Side-chain replacements in a minibinder against UPF0102 protein E2O74_06780

The target was UPF0102 protein E2O74_06780 from a Chloroflexota bacterium, possibly a single domain of it: MTSHLTPRELGTHGERLAEEHLVGLGYRILDRNWRWQKGELDLVAEQGDEVVFVEVKTRRSQTYGPPEESITRAKRDKLIQTAYAYLGSANRQDVHWRIDVVAIDMERDGTVIRLEHIVSAVEGD

The starting design was a minibinder of 63 residues: NYERFAREFREMGDVRKRLEEHGFVIDNSFYPKNGDFIYRYRDKKGRKRKATLEELKAILAAQ

Co-folded model of the target and the binder:
């Protein structure tokens, strides 16, 4: 019996799939759902010598627009701030790093329709 | 649903790694077509192409 996932369940499902996507690309997962007082990071990964912070966005197919359009300037600034907090806490301030977006469009039952991986979606100015 | 997609991603990862060793450039993103996923790539001559995982496997076998 096909069941509909709630938005929360879709988000969790999407994060697990994004992780599998990254592992399939050869990334190593460093952390999941990392939090500090001022923000959170969905996934933290490593590709070669580079730390990659990954923002995961999930949407039901009937309500989506372009994935890159959904990150506001405020969210971008928060991600950058939280990335620096992570690097400081891990004593890795000298590494190369970037922020990617993985946007996953799904049906209500969790069937993947499309996956878009936007490398360096957020520029750290 | 999860296991199907996780298996696809892992299998694609292996094929991608091997094709890239032969000079291909495979896009990270994929799109649906007729029950399969379509991957965009550039072949060894830089030409933009599209393929399913099974088609990419066949290309790899021909290397």
């Amino acid at each position: 019996m096909t069941s509909h996932l709630t938005p929360r369940e879709l988000g969790t499902h999407g994060e697990r799939l994004a992780e599998e996507h990254l592992v399939g690309l050869g990334y190593r997962i460093l952390d999941r759902n990392w939090r500090w007082q001022k923000g959170e990071l969905d996934l933290v990964a490593e590709q070669g010598d580079e730390v990659v912070f990954v923002e995961v966005k999930t949407r039901r197919s009937q309500t989506y627009g372009p994935p890159e359009e959904s990150i506001t300037r405020a969210k971008r600034d928060k991600l950058i701030q939280t990335a620096y907090a992570y690097l400081g806490s891990a004593n890795r301030q000298d590494v190369h790093w970037r922020i990617d977006v993985v946007a996953i469009d799904m049906e209500r039952d969790g069937t993947v329709i499309r996956l878009e991986h936007i490398v360096s979606a957020v520029e750290g100015d | 649903n999860y296991e199907r997609f996780a298996r696809e991603f892992r299998e694609m990862g292996d094929v991608r790694k091997r094709l890239e060793e032969h000079g291909f450039v495979i896009d990270n993103s994929f799109y649906p077509k007729n029950g399969d996923f379509i991957y965009r790539y550039r072949d060894k001559k830089g030409r933009k192409r599209k393929a399913t995982l099974e088609e990419l496997k066949a290309i790899l076998a021909a290397q």

The site had a helical part, including target H13, R16, L17, E20, H21 and L25, and a neighbouring stretch from target V112 to H117, most of it strand. The binder's first helix lay against the helical part, while binder residues 28 to 32 ran alongside the strand. All structures and effects on binding described here were computed from modelled interfaces, and none was measured.

Design 1. Replacing F9M and S29G together was predicted to be strongly deleterious. Binder F9, in the first helix, had rested against target L17, E20, H21 and L115. Binder S29, in a loop, had touched target E116 and hydrogen-bonded to the backbone of H117. Methionine exchanges a rigid ring for a flexible chain, and glycine removes a side chain and loosens the backbone. The variant could not be placed reliably on the target, and this design alone could not show which replacement was responsible.

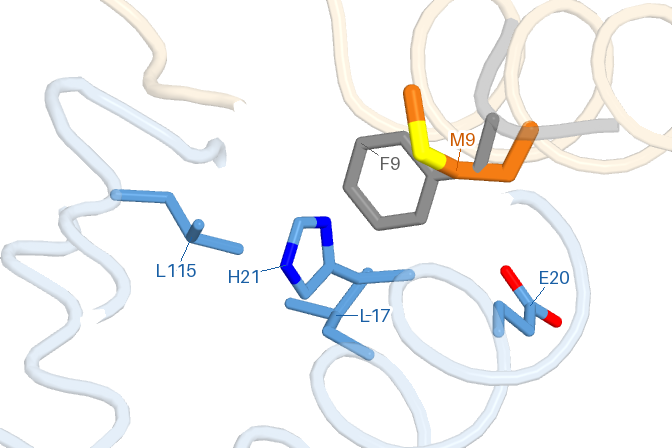
Binder F9M beside target L17, E20, H21 and L115, with the old side chain in gray, the new one in orange and the target's residues in blue. In every panel, a dashed line is a polar contact in that particular model; the text goes by what most predictions agree on, which may be fewer bonds.

Design 2. With F9L alone, predicted binding was reduced relative to the starting design. Leucine is hydrophobic, like the phenylalanine it replaced, but is shorter and branched. Its shape may have suited the space between target L17, E20, H21 and L115 less well, although the modelled position of the binder was too uncertain to check this.

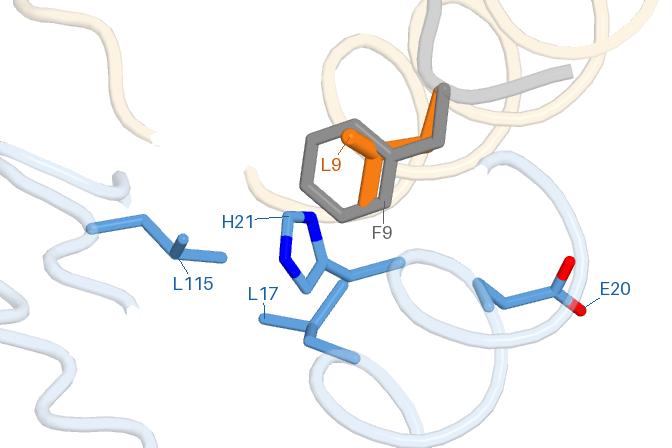
Binder F9L with target L17, E20, H21 and L115.

Design 3. The pair N1Q and G13L made the modelled interaction much weaker. Binder N1, at the start of the chain, had hydrogen-bonded to the backbone of target D109, and glutamine carries the same amide on a longer arm. Binder G13, in the first helix, had only grazed target G24. A leucine there might crowd the two helices, but no dependable arrangement emerged and the two effects could not be separated.

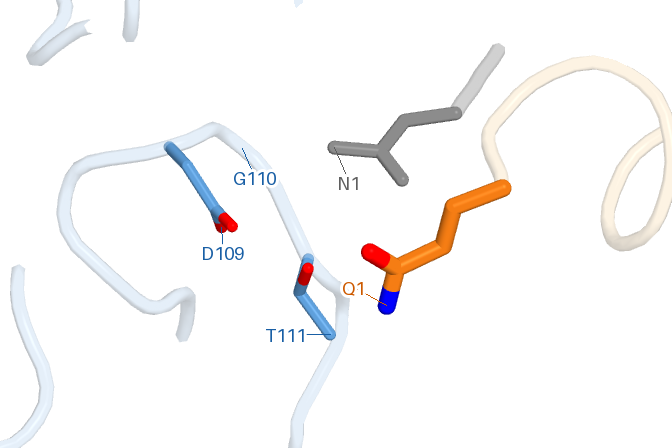
Binder N1Q, laid onto the earlier design's pose, near target D109, G110 and T111.

Design 4. A6K with R16W was predicted to diminish binding sharply. Both positions lay in the binder's first helix, where A6 had sat against target E20 and R16 against target L25. On paper, lysine could pair with the glutamate and tryptophan could cover the leucine. Yet both need different space from the residues they replaced, and the complex was too poorly defined to support either contact.

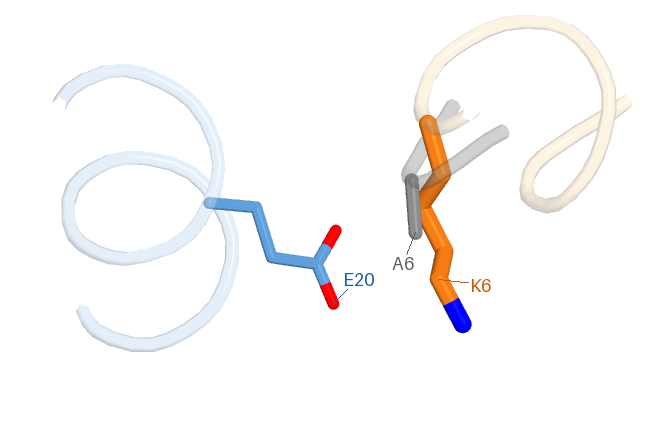
Binder A6K next to target E20.

Design 5. The single replacement F30L was predicted to be deleterious. Binder F30, in the first strand, had leaned on target V112 and L115, with a hydrogen bond joining its backbone to that of L115. Leucine can make the same backbone bond, so the loss more likely arose from the side chain, perhaps through a poorer fit to this hydrophobic surface. The variant's own contacts remained unresolved.

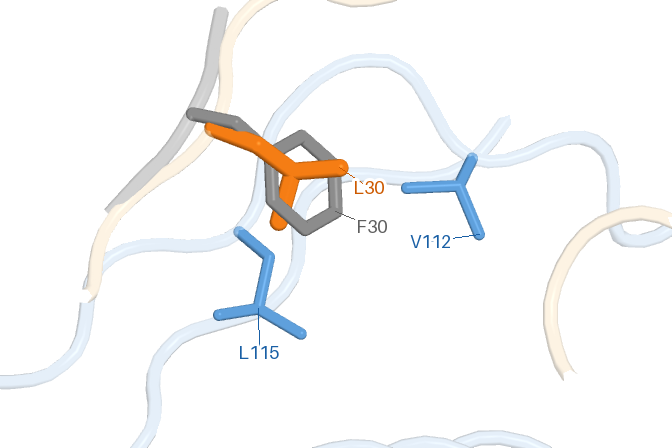
Binder F30L with target V112 and L115.

Design 6. Predicted binding was reduced by R16W on its own. Binder R16 had touched target L25, as arginine can do with its hydrocarbon stem while leaving its charge in water. A rigid indole may not have fitted the same way, though no trustworthy placement was available to confirm that. The loss was smaller than in design 4, suggesting that A6K had added harm there.

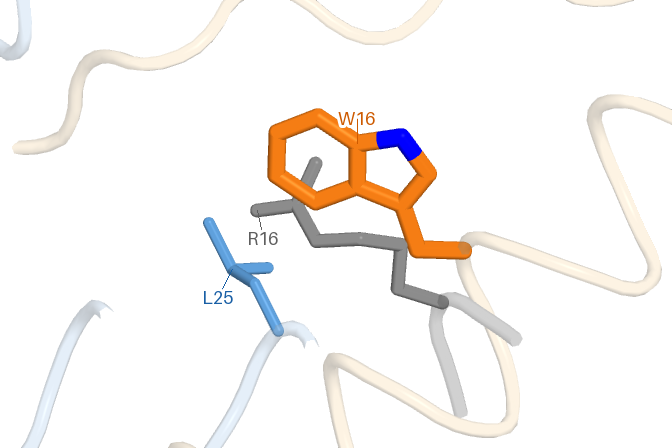
Binder R16W beside target L25.

Design 7. When N28D and F30E were combined, the modelled interaction got far weaker, and the binder's position became uncertain. Binder N28, in the loop before the first strand, had touched target L25 and H117 and hydrogen-bonded to the latter. Aspartate keeps its size but adds charge and loses the amide's ability to donate a hydrogen bond. Glutamate at binder position 30 put another charge where a ring had met target V112 and L115. Either could have been costly to shield from water.

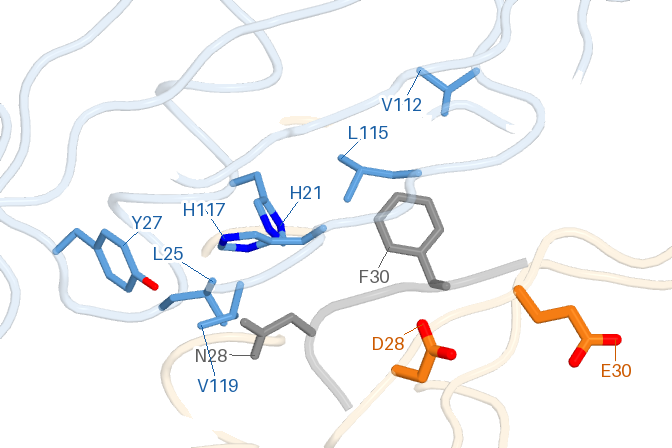
Binder N28D and F30E, laid onto the earlier design's pose, among target H21, L25, Y27, V112, L115, H117 and V119.

Design 8. F9Y was predicted to be highly deleterious. Tyrosine differs from phenylalanine only by a hydroxyl at the tip of the ring, which needs both room and a hydrogen-bonding partner. The space bounded by target L17, E20, H21 and L115 may have lacked one or both. That remained an inference, since the variant had no well-defined binding arrangement.

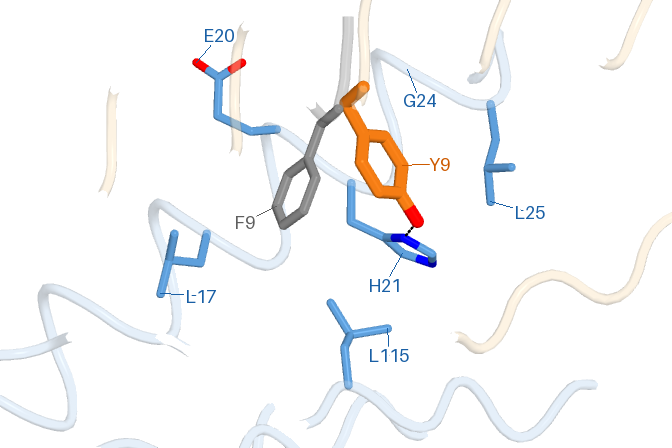
Binder F9Y with target L17, E20, H21, G24, L25 and L115.

Design 9. Introducing N1H was predicted to diminish binding. Histidine put a larger, stiffer group in place of the amide at the binder's first position, where asparagine had bonded to the backbone of target D109. The new contacts could not be established, so the reason for the loss was unclear.

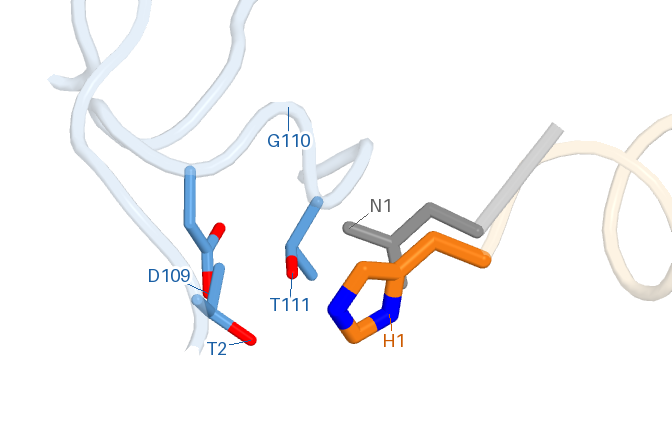
Binder N1H near target T2, D109, G110 and T111.

Design 10. With A6R and N28H, predicted binding was greatly reduced and the interface was left undefined. As in design 4, a long, positively charged side chain replaced binder A6 opposite target E20, and the complementary charge was not enough to yield a gain. Histidine also replaced the compact amide of binder N28 beside target L25 and H117. Crowding was plausible at either position. The starting design was still the best design so far.

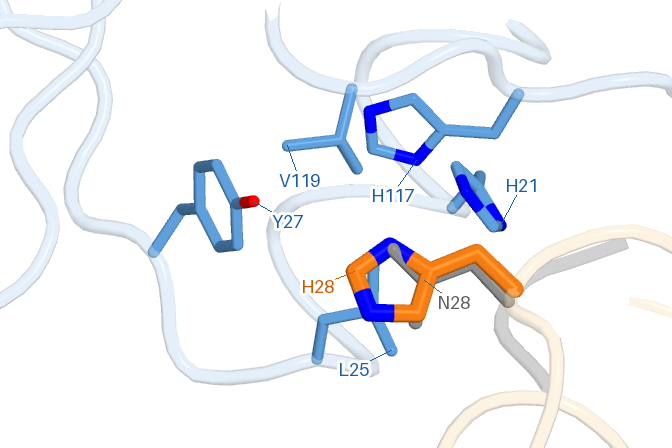
Binder N28H with target H21, L25, Y27, H117 and V119.

Design 11. F9M by itself was predicted to boost binding substantially. Binder M9 kept the contacts with target E20 and H21 but gave up those with L17 and L115. Nearby, binder F5 gained contact with target L17 and E20 and left T111. The salt bridge from binder R10 to target E20 was lost, as was the contact of binder F30 with target V112.

These losses made the gain hard to explain from contacts alone. Perhaps unbranched, flexible methionine let the helix settle in a way that phenylalanine, tyrosine and leucine did not. The result also implicated S29G in the outcome of design 1, at least in that combination. This became the best design so far, and F9M was carried forward.

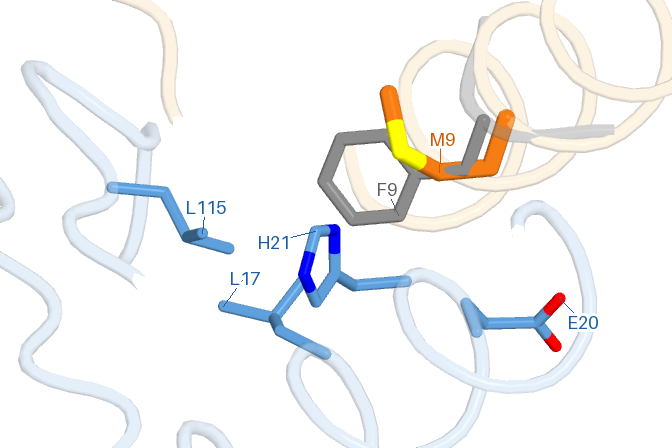
Binder F9M with target L17, E20, H21 and L115.

Design 12. Adding M9R and S29F made the modelled interaction much weaker than that of design 11. Binder M9 had lain against target E20 and H21. Arginine is also flexible, but it is longer and brought charge close to a partly hydrophobic surface. Phenylalanine replaced the small, polar binder S29, which had bonded to the backbone of target H117. The binder no longer had a credible placement, and either replacement could have been the cause.

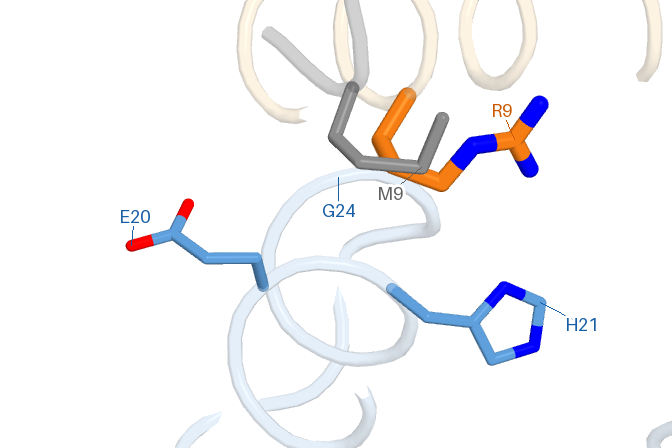
Binder M9R near target E20, H21 and G24.

Design 13. Together, F5M and F30Y were predicted to be strongly deleterious. Binder F5 had bridged the two parts of the site, touching target L17 and E20 in the helix and V112 in the loop, and methionine offered less flat surface for that role. Tyrosine added a hydroxyl to the ring of binder F30, beside target L115. With the complex unresolved, neither effect could be singled out.

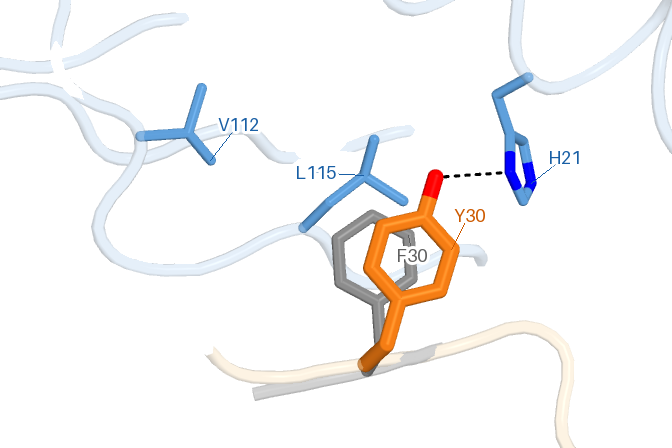
Binder F30Y with target H21, V112 and L115.

Design 14. Predicted binding was heavily reduced by Y2W and F30W. Binder Y2, near the start of the first helix, had touched target H13, R16 and E20 and hydrogen-bonded to E20. W2 kept the contacts and reached L17 too, but lacked the hydrogen bond. Binder W30 retained the contact and backbone bond with target L115, touched V112 and hydrogen-bonded to H21. Binder P32 also reached target V112.

Elsewhere, binder F5 parted from target V112, binder A6 from target E20, and binder N28 from target L25. The larger rings may have made their new contacts at the expense of the surrounding fit, which is why a replacement has to be judged across the whole interface.

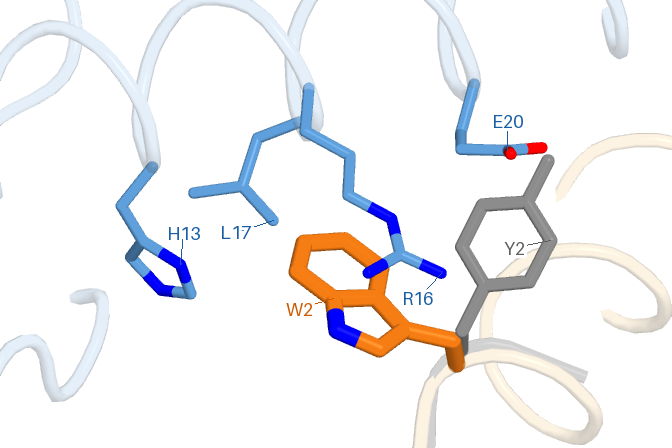
Binder Y2W, with the old binder laid onto the new pose, beside target H13, R16, L17 and E20.

Design 15. The combination of Y2H and A6N was predicted to diminish binding greatly. Binder H2 touched only target R16, losing tyrosine's contacts with H13 and E20 and its hydrogen bond. Binder N6 still lay against target E20, as alanine had, without gaining a hydrogen bond. The smaller, more polar ring covered less of the target helix, which may have contributed, but A6N could also have played a part.

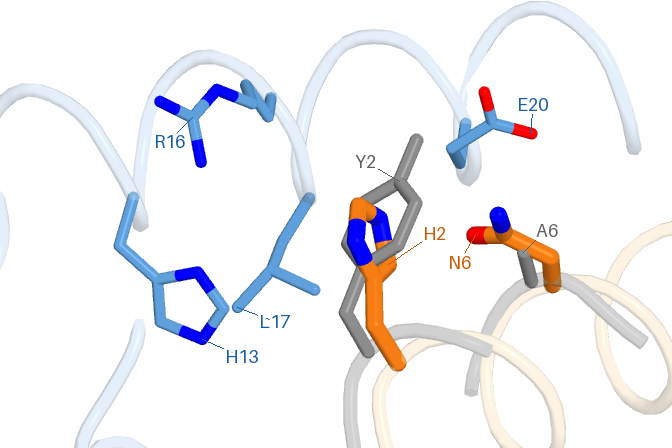
Binder Y2H and A6N with target H13, R16, L17 and E20.

Design 16. Y2F was predicted to be neutral. Removing the hydroxyl abolished the hydrogen bond to target E20, while binder F2 kept the contacts with target H13, R16 and E20 and added L17. The ring's fit therefore seemed to matter more than the hydrogen bond, unless the added contact made up for its loss. Design 11, with tyrosine, remained the best design so far.

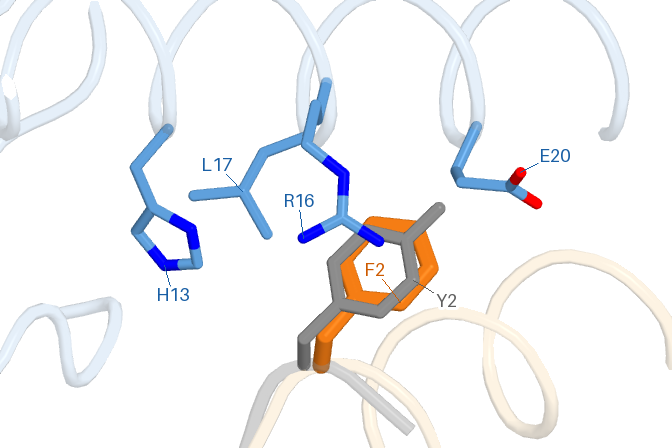
Binder Y2F with target H13, R16, L17 and E20.

Design 17. With N1S and P32M, the modelled interaction got much stronger. Binder N1 had hydrogen-bonded to target T111 in design 11, whereas S1 made no lasting contact with the target. Binder P32, in the first strand, had touched target I113 and R114. M32 lost R114, kept I113 and formed a new backbone-to-backbone hydrogen bond with I113.

Proline has no backbone NH to donate, so replacing it plausibly let the binder's strand pair further along the target's. Neither replacement was tried alone, however, and N1S may have shared in the gain. Both were kept.

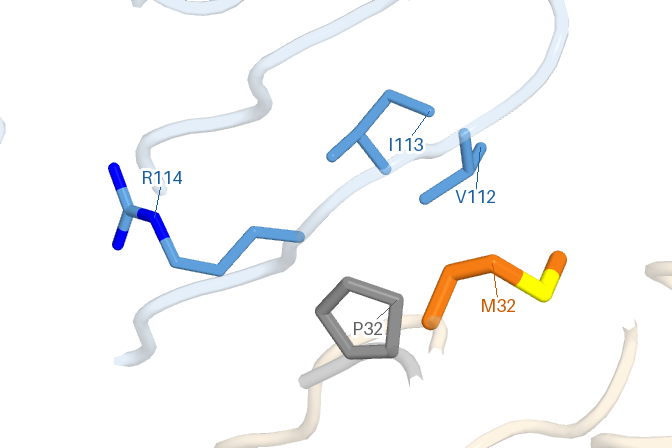
Binder P32M beside target V112, I113 and R114.

Design 17 was the best overall, carrying N1S, F9M and P32M. Its interface was modelled with confidence, and its predicted binding was greatly improved over the start.

Final sequence: SYERFAREMREMGDVRKRLEEHGFVIDNSFYMKNGDFIYRYRDKKGRKRKATLEELKAILAAQ

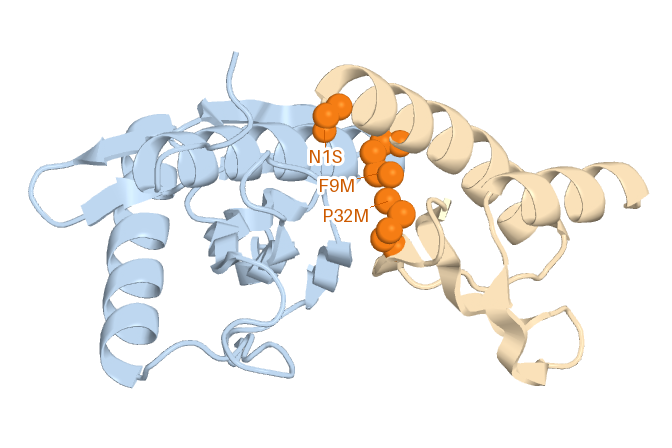
The whole final complex, with the target in pale blue, the binder in pale orange and the side chains that differ from the start as orange spheres.

Against the target's helix, the predictions favored a six-membered aromatic ring at binder position 2, either tyrosine or phenylalanine, lying on target H13, R16 and E20. The best design kept binder F5 across target L17, E20 and V112, and a small A6 against E20, although neither was replaced alone. Binder position 9, by target E20 and H21, favored methionine over phenylalanine, leucine and tyrosine. At binder position 16, arginine was preferred to tryptophan beside target L25.

Along the target's strand, the predictions favored backbone pairing, from binder F30 to target L115 and from binder M32 to target I113, the latter gained together with serine at position 1. Compact, polar binder N28 and S29 supplied hydrogen bonds to target E116 and H117, while binder Y31 and F37 covered target R114 and V112. The predictions argued against leucine at position 30, histidine at position 1 and, in combination with F9M, glycine at position 29. Less certainly, since the evidence came from paired replacements, they disfavored larger residues at positions 6 and 13, and added charge or bulk at positions 28 to 30.